Side-chain swaps in a minibinder against a GntR-type protein

The starting design is a helical minibinder of 94 residues that lays its second and third helices against an HTH GntR-type domain-containing protein from Alphaproteobacteria. The structures and binding effects described here are all computed, and none has been measured.

Target sequence: MLDRKDATAGSAAQKTAHVRVHTGLKEALMNGDFLPGQRLVVRQLAEQYRTSAMPVREALRQLVSDEAMFDHPNRGVIVPEATVARISDLVRVRCSVEGTAAEWAATTITPEELDELAKLNSLMRECVESNVMANYLGLNRRFHFTMYHAARSPLIQQIIEKLWLQAGPFLNIVRSDVTYGLGLDHHDEMLAALRRADGAAARKALVADLREAADIILRAAAAAEAQPARKRPTSVRRDPKAQAR

Starting binder: MDRELRRVFEEIRERFEERLRELMEEFENGESSPSQINRLYFDTLREMRKAFREAVRNGGSNGDELREEFRRFRRELKEILFEAAYEYEDALRR

Predicted starting complex, target first:
Amino acid sequence: MLDRKDATAGSAAQKTAHVRVHTGLKEALMNGDFLPGQRLVVRQLAEQYRTSAMPVREALRQLVSDEAMFDHPNRGVIVPEATVARISDLVRVRCSVEGTAAEWAATTITPEELDELAKLNSLMRECVESNVMANYLGLNRRFHFTMYHAARSPLIQQIIEKLWLQAGPFLNIVRSDVTYGLGLDHHDEMLAALRRADGAAARKALVADLREAADIILRAAAAAEAQPARKRPTSVRRDPKAQAR
Amino acid sequence: MDRELRRVFEEIRERFEERLRELMEEFENGESSPSQINRLYFDTLREMRKAFREAVRNGGSNGDELREEFRRFRRELKEILFEAAYEYEDALRR
Repeated sequence: MLDRKDATAGSAAQKTAHVRVHTGLKEALMNGDFLPGQRLVVRQLAEQYRTSAMPVREALRQLVSDEAMFDHPNRGVIVPEATVARISDLVRVRCSVEGTAAEWAATTITPEELDELAKLNSLMRECVESNVMANYLGLNRRFHFTMYHAARSPLIQQIIEKLWLQAGPFLNIVRSDVTYGLGLDHHDEMLAALRRADGAAARKALVADLREAADIILRAAAAAEAQPARKRPTSVRRDPKAQAR
Repeated sequence: MDRELRRVFEEIRERFEERLRELMEEFENGESSPSQINRLYFDTLREMRKAFREAVRNGGSNGDELREEFRRFRRELKEILFEAAYEYEDALRR
């Protein structure tokens, strides 16, 4: 009487590797860890995630299917370029869809979720004041998705996740740590609106936050398109002194 | 009343621009940090809110008009800050 546990364990291990790679890459995209135009090399990712090439290739195929990556004929799998047209289209859709989620959240958000938003905002403010910016974009993502989860629509949350997979790399073209934290006044307005169940005000504050960030990104993208002779800016350059914090 | 608040906001903006210029020079020399620039912005907003509340208290003015002036001026401050940050980052690339 042989137990089937060995076959189940083998299948679970391979599924675990694929899930780990796919989840890790999605988080990296949404946190802005990849540069626009960056080439993703399967062997390097396999080494990073300590796995074989197959789970990596499958994770990349899924990201290409989600339009978070582009399978370029001559360059392999790349993060899409930051063009004015692409960013403009994305921000318009984000304002509509994410604004709707913010509006819905105002009537269904719990006191515990409100406390979490306040805590995340406080942590982001600490990052700015201490000049320790490594966690800021991740905290910002958690703030937004805590609010979107409160909308109580798994479907809208799934749609928003796909938008963030595409938007995340553009956060790298924000010019400096100087501009981080400027959106915290919009977060304060969002939280105040949510506390009084004002869906229209919550949506307005979210849209203002998204458009303000997009204006910075669009200016950088427009400047890059005007200067094709220079090497394309690959990332937001950080002050070496600020990065040591 | 609307003109007086606008005059006060213009004085606040002039001080903000001068202090921002100083901080950007200090930042290029490694003598300041992004948090000081961010703190300058929020301190300026606090000053503006104080002036706004006084104008509302003293006013025969429409509160909606005063709120719109405050939002316009806040947007102007952010535009000044964004341009300074952009110019600084561009200079670092040279």

From the binder's second helix, Pro34, Ile37 and Tyr41 rest on the target's Val178 or Leu182, and Asn38 touches Val128. The third helix adds Leu81, Phe82 and Ala85 to this largely nonpolar patch, while Arg74 and Lys78 meet the target's acidic Asp185, Glu189 and Glu212. Throughout, residues numbered above 100 belong to the target and the rest to the binder.

1. The first mutant changes Tyr41 to Lys. The tyrosine lies against Leu182 and hydrogen-bonds to Asp185. Predicted binding is much weaker, and the mutant has no reliable placement on the target, so the swap is dropped. Lysine could in principle pair with Asp185, but a thin, flexible chain is probably a poor substitute for a ring beside Leu182.

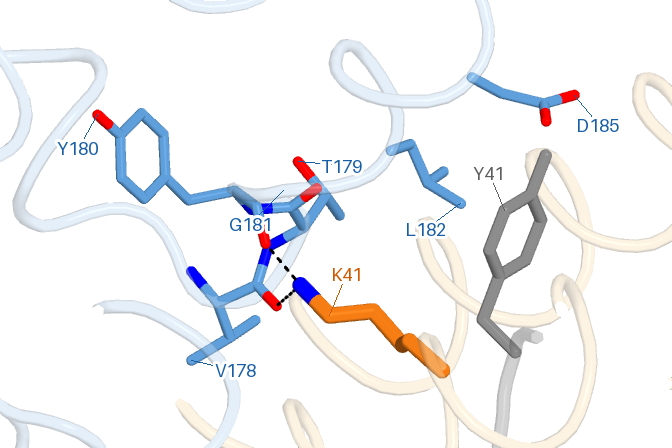
Tyr41 to Lys near Leu182, Asp185 and the Val178 loop, with the old side chain gray, the new one orange and target residues blue. Each close-up shows one of several predicted models, with close polar atoms joined by dashes; the text counts only contacts that most of the models share.

2. Next comes Arg74 to Tyr, at a third-helix position that forms salt bridges with Asp185 and Glu189. Computed binding goes down sharply, and the starting design stays. The complex is too uncertain to read contacts from, but a neutral ring presumably leaves those carboxylates without the countercharge arginine supplies.

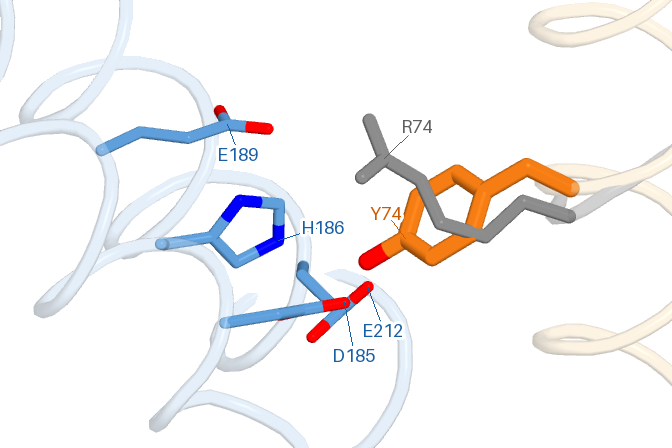
Arg74 to Tyr, overlaid on the earlier pose, with Asp185, His186, Glu189 and Glu212.

3. Phe82, which sits against Thr179, Leu182, Glu212 and Ile216, goes to Trp. Predicted binding hardly moves, and the phenylalanine is retained. The indole still touches Thr179 and Glu212 but gives up Leu182 and Ile216, while Phe42 comes to rest on Asp185. The site seems to accept a larger ring without gaining from it.

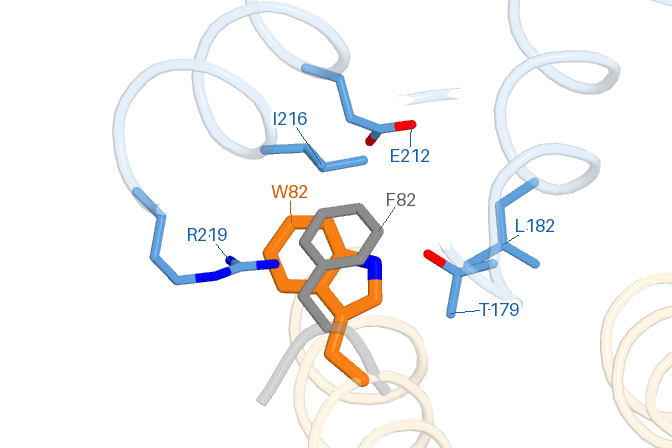
Phe82 to Trp among Thr179, Leu182, Glu212, Ile216 and Arg219.

4. This mutant combines Ser33 to Gly with Arg39 to Tyr. Ser33, in the loop before the second helix, has no lasting contact with the target, and Arg39 only grazes Glu129. The pair is predicted to impair binding and is set aside. No dependable binding mode emerges. Glycine may loosen the start of the helix, or tyrosine may remove a useful attraction to Glu129; the two cannot be separated here.

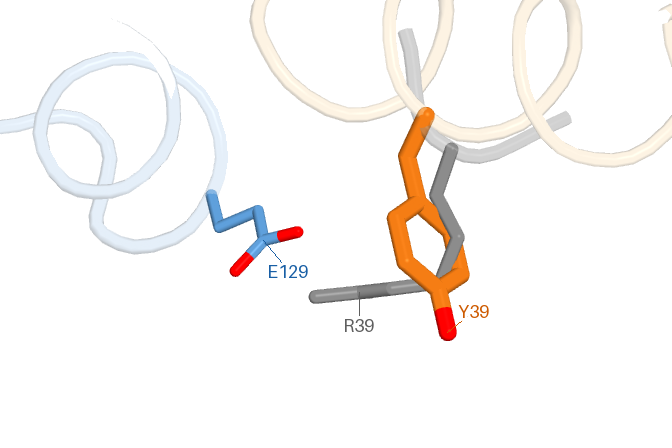
Arg39 to Tyr beside Glu129.

5. Ser33 to Pro is paired with Arg74 to Phe, altering the same loop position and the arginine that bridges to Asp185 and Glu189. Predicted binding is far weaker, with no well-defined complex, and neither swap is kept. Proline may contribute, but the result echoes the tyrosine at position 74, so losing the positive charge could be explanation enough.

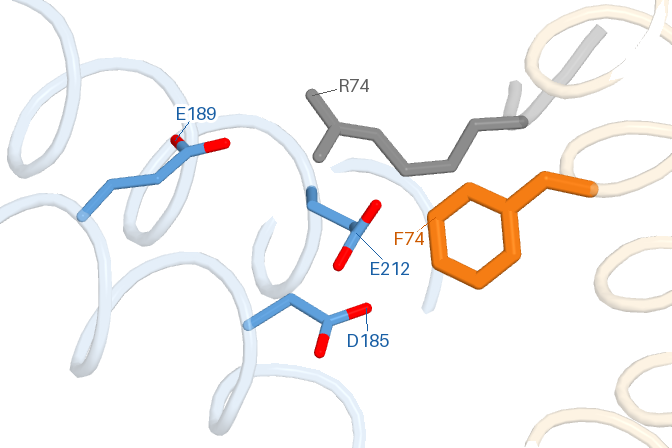
Arg74 to Phe with Asp185, Glu189 and Glu212.

6. Ala85 to Arg replaces a methyl group that touches Val178 from the third helix. Computed binding goes down, so the starting design remains the best so far. The mutant's position on the target is unresolved. A long, charged side chain is likely a poor match for the valine's nonpolar surface.

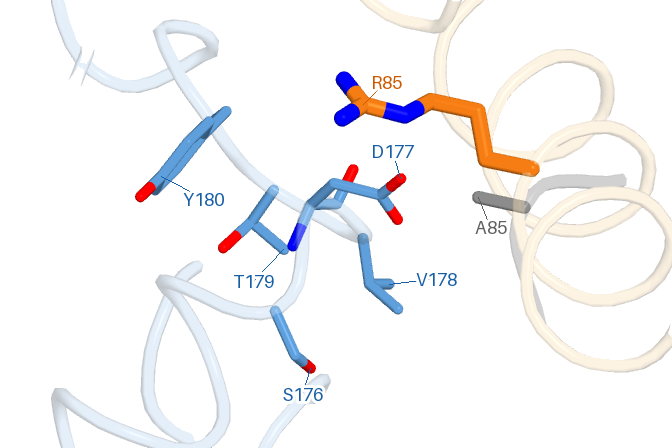
Ala85 to Arg beside the target stretch from Ser176 to Tyr180.

7. Ile37 meets Val178 from the second helix, and here it becomes Phe. The swap makes no appreciable difference to predicted binding and is not carried forward. The ring leans on the same valine and finds no new partner, which suggests that either hydrophobic side chain will do.

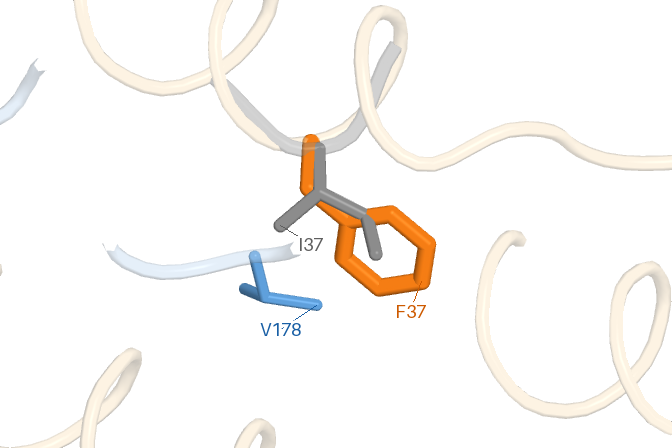
Ile37 to Phe next to Val178.

8. Now the swap is Lys78 to Asn. The lysine forms salt bridges with Asp185 and Glu212, lies along Glu212, and hydrogen-bonds to His186 and the backbone of Leu182. The change is predicted to impair binding severely and is discarded. Although no trustworthy pose is available, asparagine is probably too short to reach these partners, and it has no charge to offer the acids.

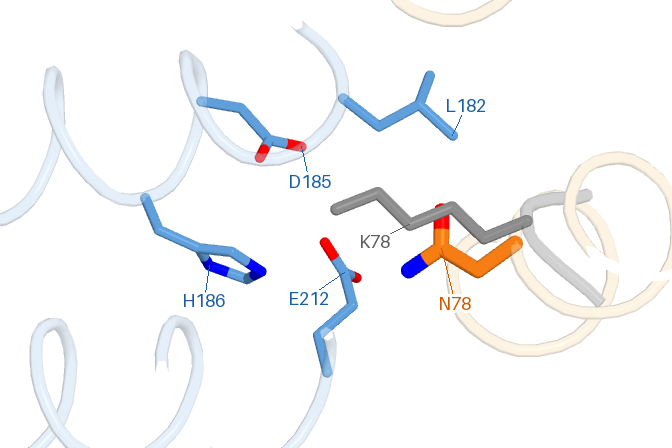
Lys78 to Asn, overlaid on the earlier pose, with Leu182, Asp185, His186 and Glu212.

9. Arg93 to Gly removes a side chain at the binder's C-terminal end that lies near the like-charged Arg175. Computed binding is essentially level, and the arginine stays. Glycine makes no persistent contact with the target. Repulsion at this outer edge probably costs little, since solvent can screen it and both arginines can move.

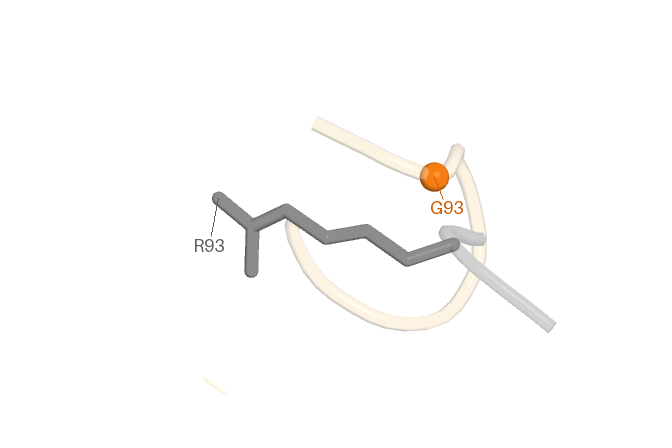
Arg93 to Gly, with the earlier binder overlaid on the new pose and no target residue near enough to draw.

10. Ala85 to Leu returns to the small side chain facing Val178. Predicted binding is stronger, and this becomes the best design so far. Leucine touches Thr179 as well as Val178. Elsewhere, Phe42 meets Asp185 and Asp90 pairs with Arg219, although Pro34 leaves Asp177, Ile37 leaves Val178, and Glu89 approaches the like-charged Asp177. Taken with the arginine result, this suggests there is room here for more bulk if it is nonpolar.

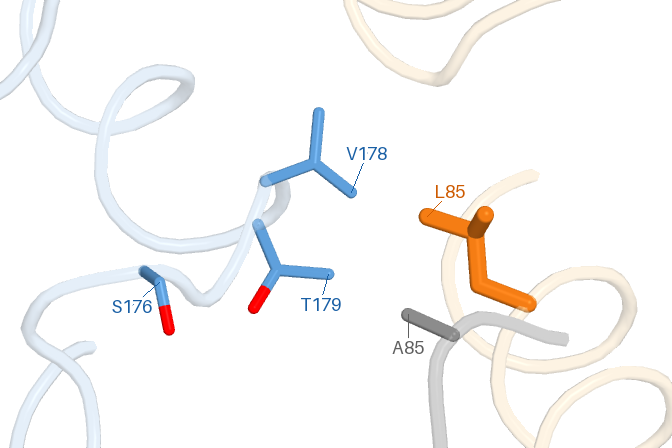
Ala85 to Leu with Ser176, Val178 and Thr179.

11. With Leu85 in place, the next swap is Leu45 to Phe, at a second-helix residue that just brushes Asp185. Computed binding goes down steeply, the pose becomes uncertain, and Leu45 is kept. So light a contact does not explain the loss. A rigid ring might crowd Asp185 or disturb the binder's own packing.

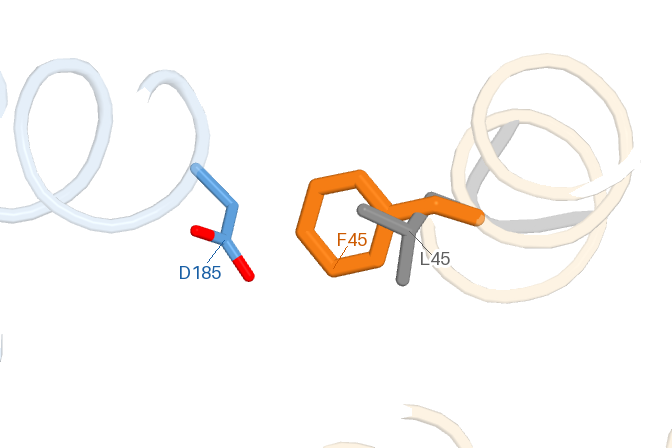
Leu45 to Phe, overlaid on the earlier pose, beside Asp185.

12. Pro34 to Lys changes a residue at the start of the second helix that now touches only Val178. The swap is predicted to improve binding greatly, and it joins Leu85 in the best design so far. Lysine lies against Asn131 and Val178 and hydrogen-bonds to the Val178 backbone, which proline, having no donor, cannot do. Nearby, Ser35 meets Ser130, and Asn38 and Arg39 hydrogen-bond to the backbones of Val128 and Glu129. Tyr41 loses its contact with Leu182, and the Asp90 salt bridge goes. The gain plausibly comes from seating this end of the helix between the two target segments.

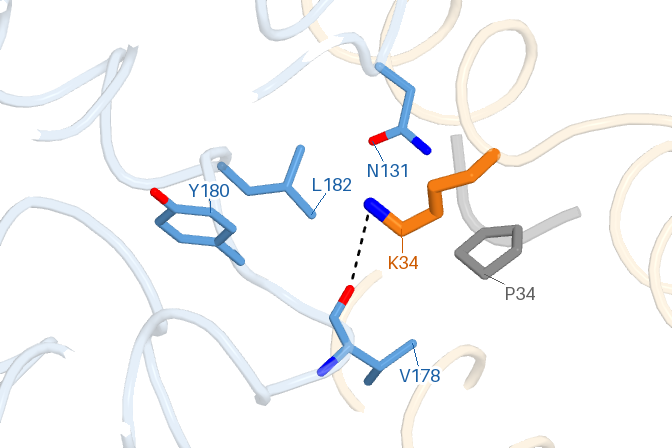
Pro34 to Lys with Asn131, Val178, Tyr180 and Leu182.

13. Two swaps arrive together, Tyr41 to Trp and Arg71 to Asp. At this stage Tyr41 hydrogen-bonds to Asp185, and Arg71 sits near the positive Arg196 and Lys204. Computed binding goes up, and both are carried forward. Tryptophan covers Leu182 and hydrogen-bonds to its backbone, while Asp71 trades the old repulsion for one with Glu189. Ser35 gains a hydrogen bond to the Ser130 backbone, and Leu45 settles on Asp185 as Phe42 withdraws from it and from Leu182. The indole's fit is an appealing explanation, but neither swap is tested alone.

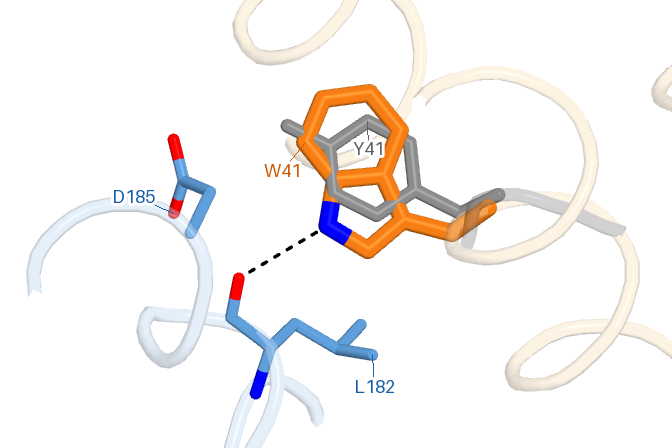
Tyr41 to Trp with Leu182 and Asp185.

14. Asn38 to Phe replaces an amide that hydrogen-bonds to the Val128 backbone and touches Val128 and Leu182. Predicted binding is weaker, so the asparagine stays. The ring spreads over Val128 and the stretch from Thr179 to Leu182, but it cannot make the hydrogen bond. Lys34 loses its packing against Asn131 and Val178, and Ser35 shifts its backbone partner from Ser130 to Val128. New contacts of Trp41 and Phe42 with Asp185 do not make up the difference. The ring apparently buys its extra surface by unsettling its neighbors.

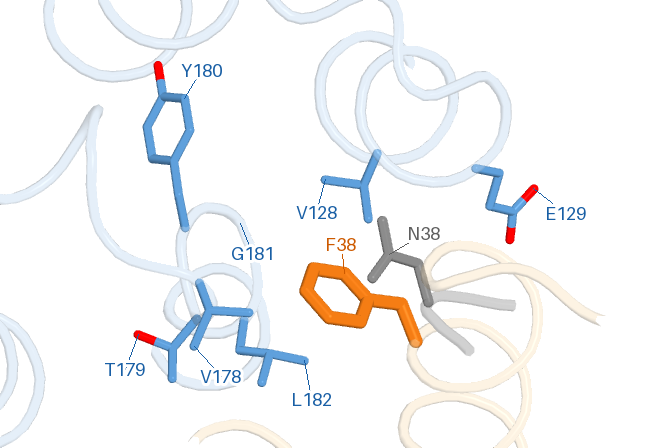
Asn38 to Phe with Val128, Glu129 and the stretch from Val178 to Leu182.

15. Ala55 to Gly alters a second-helix residue with no regular contact with the target. Computed binding is about unchanged, and the swap is not adopted. Glycine stays clear of the target too, and any loss of helix stability does not show in the outcome.

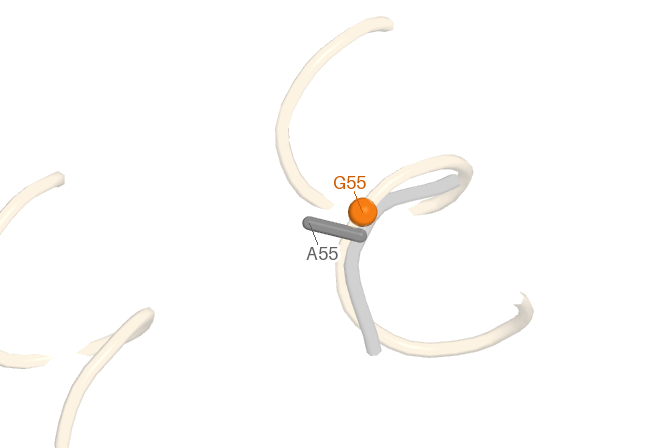
Ala55 to Gly, with no target residue near enough to draw.

The best design overall is mutant 13, which carries Pro34 to Lys, Tyr41 to Trp, Arg71 to Asp and Ala85 to Leu. Its predicted binding is far stronger than the starting design's, and its interface is modelled with confidence.

Final binder: MDRELRRVFEEIRERFEERLRELMEEFENGESSKSQINRLWFDTLREMRKAFREAVRNGGSNGDELREEFDRFRRELKEILFEALYEYEDALRR

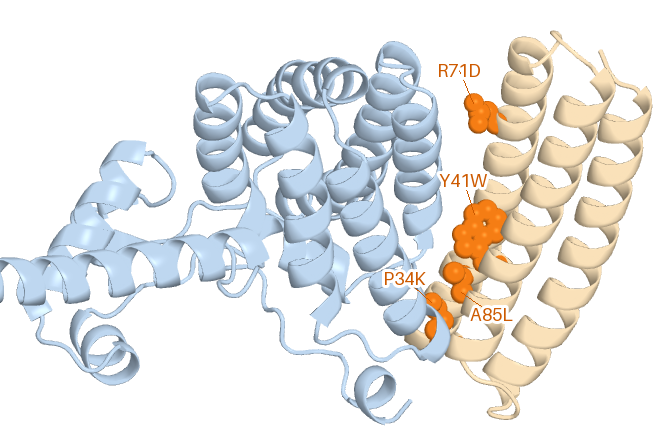
The final complex, with the target pale blue, the binder pale orange and the side chains that differ from the start as orange spheres.

For this target, the predictions favor a binder that answers the acidic patch around Asp185 with long, positive side chains, Arg74 and Lys78, and covers Val178, Thr179 and Leu182 with hydrophobic ones. That means leucine at 85 and aromatic rings at 82 and 41, with Leu81 alongside. They also favor hydrogen-bond donors where the target exposes its backbone: Lys34 for Val178, Asn38 for Val128, and possibly Trp41 for Leu182. The swaps to avoid are neutral replacements at 74 and 78, lysine at 41, arginine at 85, and phenylalanine at 38 or 45. Larger rings at 37 and 82, or glycine at 55 and 93, bring no predicted benefit.